How can a small helical protein grip a surface where greasy side chains and bare glycines lie among charged and polar groups? The binder has to cover nonpolar atoms while leaving polar ones with a partner or with access to water. That is the problem posed by this target, a bacterial Hpt domain-containing protein.

Target sequence: MPRVTIDPDLADLVPGYLGNRRADVDRIGAALAVSDFATVRRLGHSMKGTGGGYGFDEITRLGGGIEDAALVTDADTVRALNSELAHYLAVVEVDYGAASVFPDRPS

Starting minibinder, 64 residues: MRSRRELRRIARSYLSDEFAEEFFELIERLSPPIIDAIARLLYRNGGFLDEETILDFVDDAQNQ

Backbone model:
Amino acid sequence: MPRVTIDPDLADLVPGYLGNRRADVDRIGAALAVSDFATVRRLGHSMKGTGGGYGFDEITRLGGGIEDAALVTDADTVRALNSELAHYLAVVEVDYGAASVFPDRPS
Amino acid sequence: MRSRRELRRIARSYLSDEFAEEFFELIERLSPPIIDAIARLLYRNGGFLDEETILDFVDDAQNQ
Repeated sequence: MPRVTIDPDLADLVPGYLGNRRADVDRIGAALAVSDFATVRRLGHSMKGTGGGYGFDEITRLGGGIEDAALVTDADTVRALNSELAHYLAVVEVDYGAASVFPDRPS
Repeated sequence: MRSRRELRRIARSYLSDEFAEEFFELIERLSPPIIDAIARLLYRNGGFLDEETILDFVDDAQNQ
């Protein structure tokens, strides 16, 4: 099972972030159904751009692939990557390891 | 909060004036813990900051 270690200072945001990415899977599917590759590209770009901040390198990779496929209107590749994204989001396990900490305040 | 100050500095560095004002309005409505988390996200994202990505981080945090 994929396991990701994330900065504990981000813990309050991670469930919402992943929930939004699950909603993006549905949005990508809907956009494909009407050949709206501009929407697919934008959603892929957002995943590519935001995954690294959290530490979800796989979301970054899949988002970049979806963006690239949308730019060339490759619906089959978008669909395959979107299915891979849905699976990842269903099975990913998150733990909160120690961040590199410069204490600004006591906990 | 120092995190708000940092976010304003980043916004001025990466966003056009029009989008910077939109960003300032958005962050004024967010709680201090969320502002701190967004600042940390932007710091960690490093060299992959662009206008759309910065706004996407804020949008995701609002949908908590």

All structures here are computed, so every effect on binding is a prediction rather than a measurement. Each mutant is compared with the reference, the best design up to that point.

## A hydroxyl at position 57

What does F57Y, in binder helix 4, do? It is predicted to be beneficial and becomes the reference. Like phenylalanine, tyrosine rests against target T50 and Y54, but it also hydrogen-bonds to the backbone of target T50 and G53. The gain probably comes from anchoring a ring that already fits.

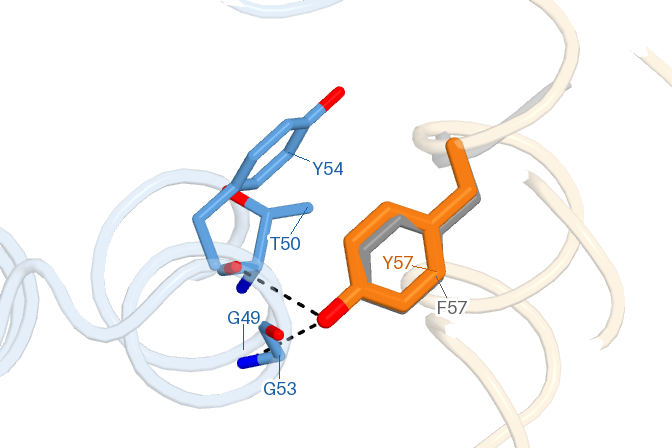
F57Y, with the old side chain gray, the new one orange, and target G49, T50, G53 and Y54 blue. Only one of the repeated predictions is pictured each time, with dashes for its possible hydrogen bonds; the text goes by what most predictions agree on, which may be fewer bonds.

## Leucine and histidine

How does A37L in helix 3 fare together with the loop mutation D50H? The pair is a predicted loss. Binder L37 meets target L13 as alanine did, while H50 gives up the aspartate's hydrogen bond to target H45. The binder also shifts, and its I34 leaves target L13. Either the added bulk or the missing bond could be responsible.

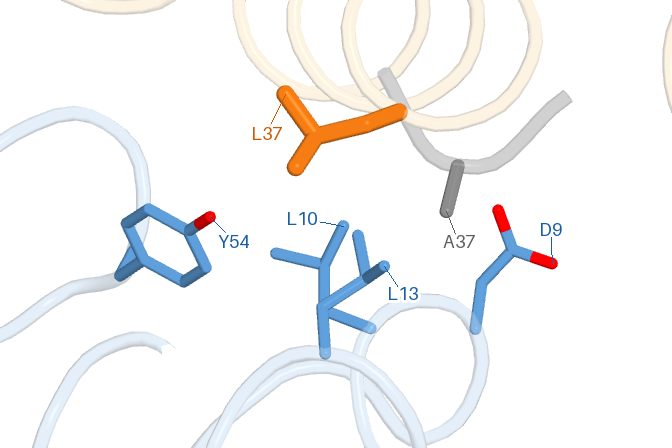
A37L beside target D9, L10, L13 and Y54.

## An amide at position 60

What follows when D60N removes a charge from helix 4? The mutant scores below the reference. Asparagine keeps the hydrogen bond to target N20 but loses the salt bridge to target R21, which suggests that the charge itself is useful.

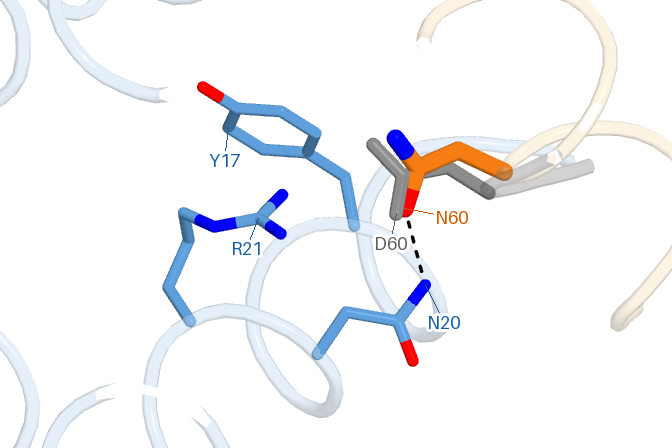
D60N near target Y17, N20 and R21.

## Nonpolar groups near the C-terminus

What about D60F with Q64L, at the binder's tip? This mutant is far less likely to bind, by the model, and has no reliable placement on the target. In the reference, binder D60 bonds to target N20 and R21, while Q64 only grazes target G16 and N20. Phenylalanine cannot replace those side-chain bonds, a plausible cause, though Q64L may contribute.

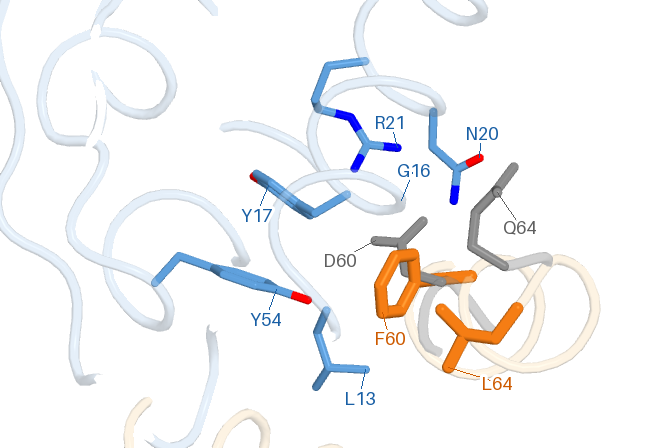
D60F and Q64L with target L13, G16, Y17, N20 and R21.

## Lysine at position 60

How does reversing the charge with D60K turn out? It is predicted to be strongly deleterious. No dependable bound arrangement emerges, but lysine would presumably repel target R21, which aspartate attracts. Every replacement tried here removes the negative charge, and each of those mutants falls behind.

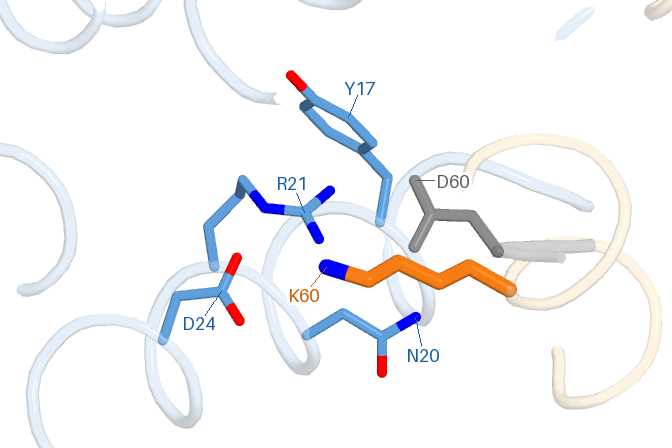
D60K laid onto the earlier design's pose, near target Y17, N20, R21 and D24.

## Larger side chains at 41 and 50

Does L41F in helix 3, with D50E in the loop, help or hurt? The combination is predicted to weaken binding. Binder L41 lies against target L10, G53 and Y54, whereas phenylalanine keeps only G53, and binder R44 loses its hold on that glycine. E50 preserves the hydrogen bond to target H45, so a poorly fitting ring is the likelier cause, although neither mutation is tested alone.

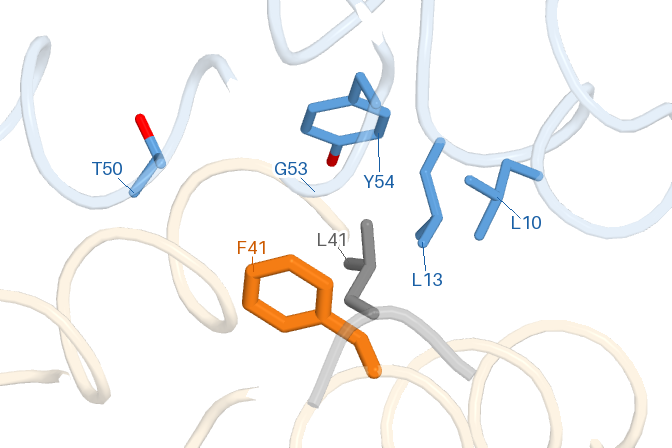
L41F among target L10, L13, T50, G53 and Y54.

## Aromatics at 40 and 57

What happens with R40Y in helix 3 and the reversal Y57F? The result is a predicted loss. In the reference, binder R40 forms salt bridges with target D7 and D9, and Y57 bonds to the target backbone. The mutant lacks both the charge and that hydroxyl, but its placement is too uncertain to show what matters.

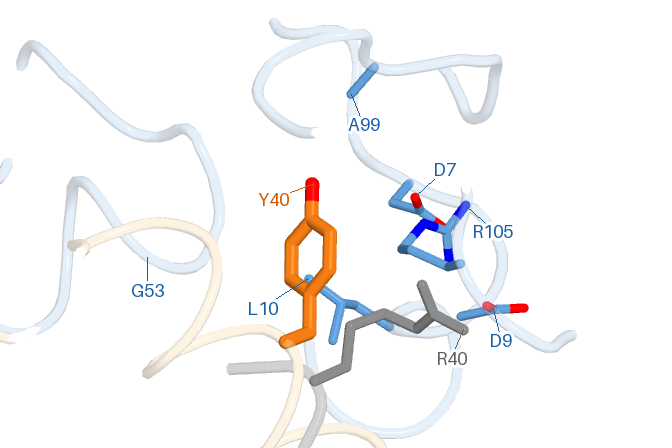
R40Y with target D7, D9, L10 and R105.

## Leucine at position 45

What does N45L do in helix 3? It brings a large predicted gain and is carried forward. Asparagine only skims target G49, G52 and G53, while leucine settles onto G53. Glycine leaves the helix surface open, and a nonpolar group can probably cover it without the cost of stripping water from an amide. Elsewhere, binder I34, I38 and D60 gain packing, while R40, L41 and R44 lose some.

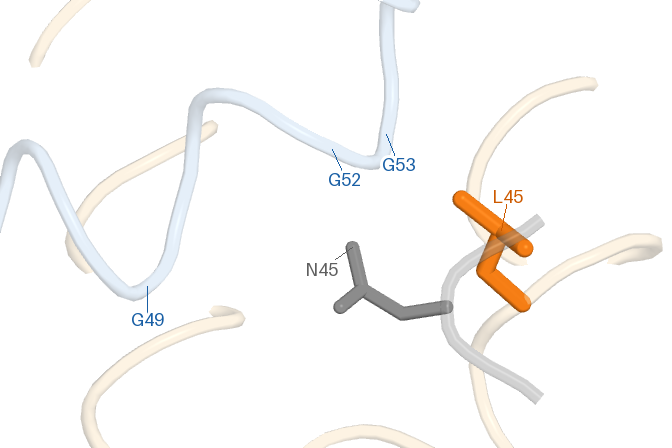
N45L beside target G49, G52 and G53.

## Alanine at position 58

Does trimming helix 4 with V58A matter? The mutant scores below the reference. Neither side chain keeps steady contact with the target, so direct contacts do not explain this. The effect may be indirect: binder D60 loses its packing against target Y17, although binder T53 now meets target T50.

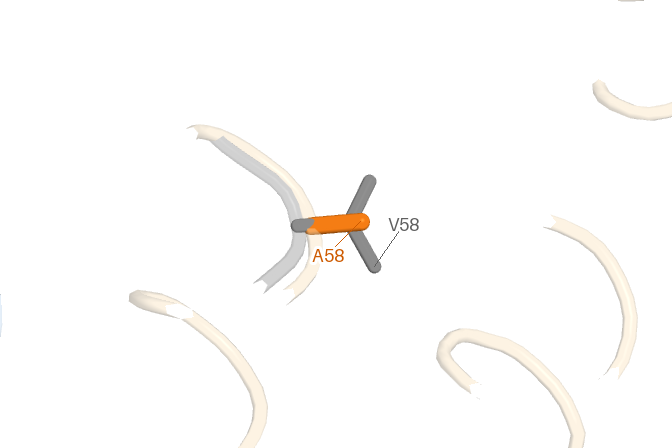
V58A, with no target residue close enough to be drawn.

## Glutamate at position 40

What does the charge reversal R40E bring? It is predicted to be neutral, and the reference stays. The salt bridge to target D9 gives way to two neighboring negative charges, though the side chain still leans on D9. Charge alone would suggest a penalty, so this bridge may contribute little, perhaps because water screens it.

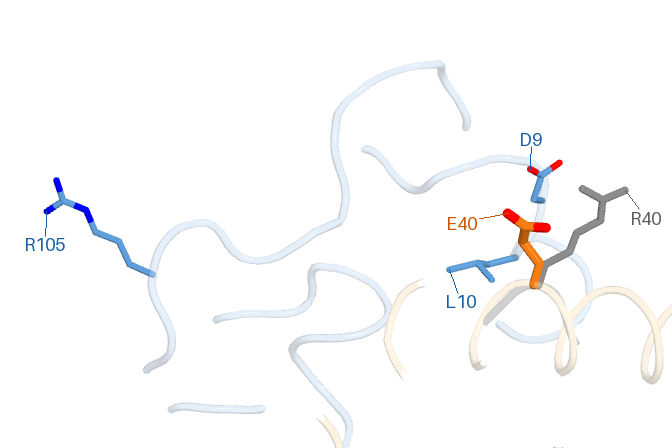
R40E near target D9, L10 and R105.

## Close relatives at 28 and 57

How does E28D in helix 2 fare alongside Y57F? The pair is predicted to weaken binding greatly. Binder position 28 has no lasting target contact in either form. F57 still fits against target T50 and Y54, but the backbone hydrogen bonds vanish and binder L45 leaves target G53. This agrees with the earlier F57Y result, though an effect of E28D cannot be excluded.

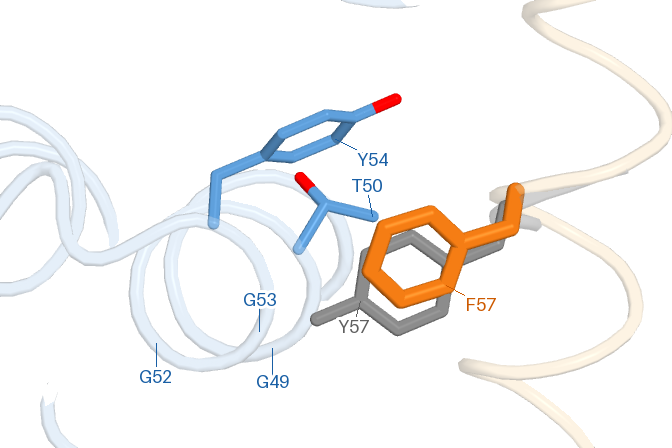
Y57F with target G49, T50, G52, G53 and Y54.

## Leucine and methionine

What comes of P33L in helix 3 and A61M in helix 4? The mutant scores far below the reference. Binder position 33 loses its faint contact with target D12, and M61 merely brushes target L13 and Y54. Binder I34 and I38 both come away from target L13, and new salt bridges from binder R40 and R44 apparently fail to compensate. The two mutations' effects cannot be separated.

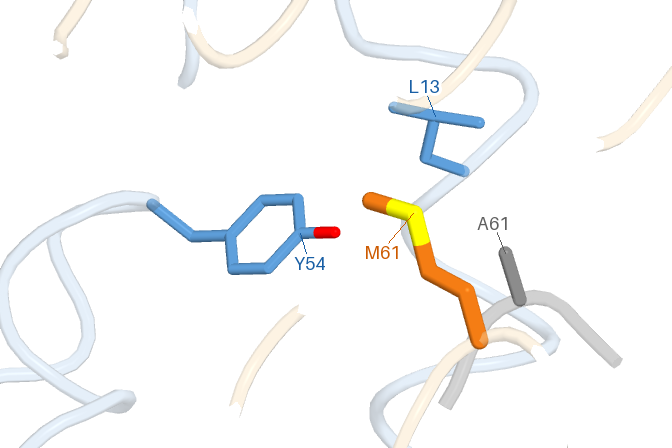
A61M beside target L13 and Y54.

## Histidine at position 45

What if L45H puts a polar ring in helix 3? That is a large predicted loss. Leucine's packing on target G53 dwindles to a glancing contact with G49 and G53, and binder I38 leaves target L13. Both histidine and asparagine trail leucine, suggesting that this glycine patch prefers a nonpolar cover.

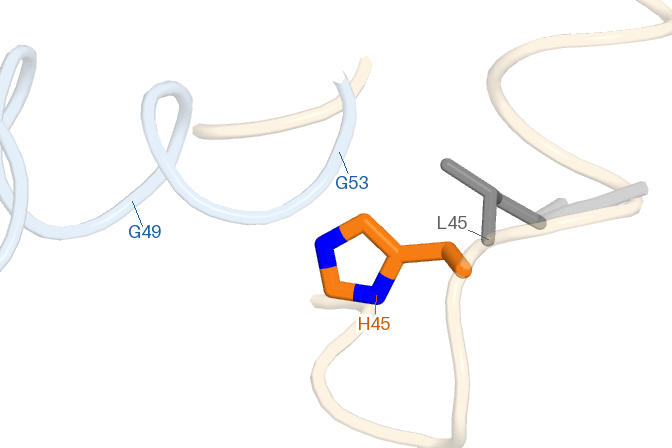
L45H near target G49 and G53.

## Lysine at position 40

Does R40K, which keeps the positive charge, change anything? It is predicted to strengthen binding and becomes the reference. Lysine touches target D9 and forms a salt bridge with it, just as arginine does, so the contacts leave the gain unexplained.

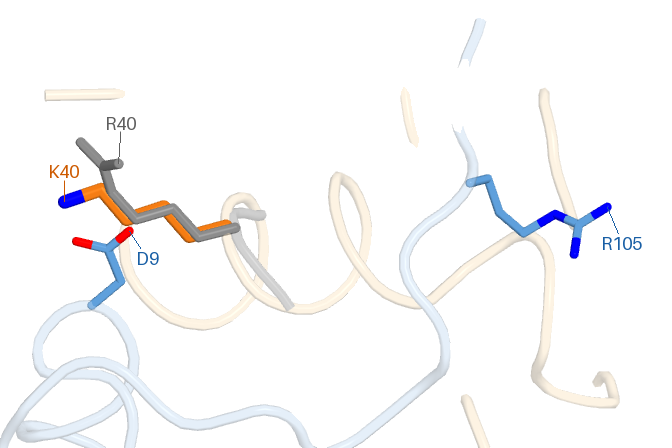
R40K with target D9 and R105.

## Lysine at position 57

How does Y57K, a flexible charged chain in place of a ring, compare? It is much less likely to bind, by the model, which finds no convincing way to seat it. Lysine probably cannot reproduce tyrosine's combination of broad packing on target T50 and Y54 and hydrogen bonding to the target backbone.

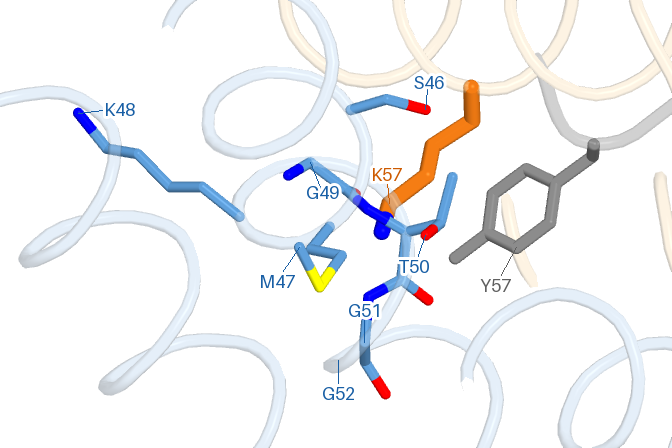
Y57K laid onto the earlier design's pose, beside target S46 through G52.

## Aliphatic changes at 38 and 58

What happens when I38L in helix 3 accompanies V58A? The pair is predicted to be beneficial, and both mutations are kept. Binder L38 touches target L13 more lightly than isoleucine did, and position 58 still makes no steady target contact, so the interface offers no explanation. V58A alone was unfavorable in an earlier reference, which hints at I38L or a joint effect on the binder's own packing.

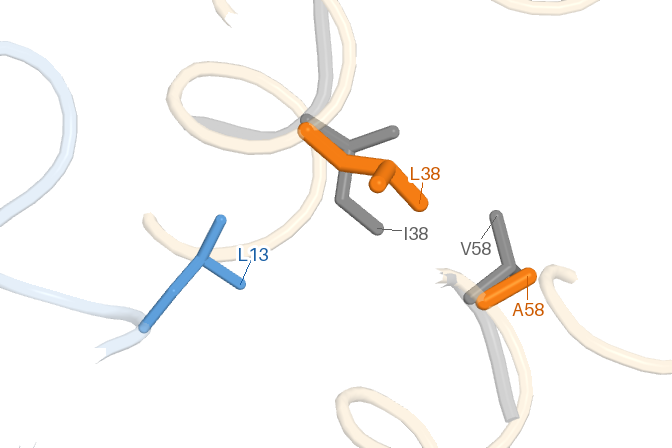
I38L and V58A with target L13.

## What this target wants

The best design carries I38L, R40K, N45L, F57Y and V58A. It scores far above the start, and its interface is predicted with confidence.

Its sequence: MRSRRELRRIARSYLSDEFAEEFFELIERLSPPIIDALAKLLYRLGGFLDEETILDYADDAQNQ

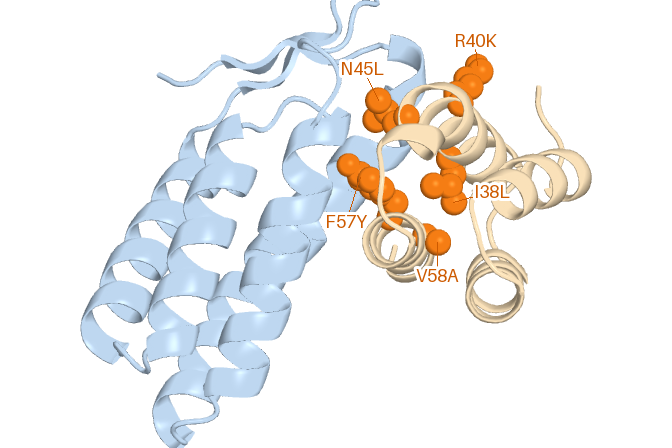
The whole final complex, with the target pale blue, the binder pale orange, and side chains that differ from the start as orange spheres.

The predictions favor a nonpolar face on binder helix 3, with I34 and A37 against target L13, L41 against target L10 and Y54, and above all L45 over target G53 and F102. On helix 4 they favor tyrosine at 57, which both packs and bonds to the target backbone, and aspartate at 60, which pairs with target N20 and R21.

Around these, binder K40 and R44 meet target D9, with R44 also reaching D7. Lysine is preferred at 40, although positive charge there seems dispensable. Binder E52 and D56 hydrogen-bond to target H45 and S46, respectively, but neither is tested by mutation.

The predictions argue against polar side chains at binder position 45, losing the tyrosine at 57, and removing the negative charge at 60. More tentatively, since the evidence comes from paired mutations, they discourage extra bulk at 37, 41 and 61, where the binder faces the target's leucines.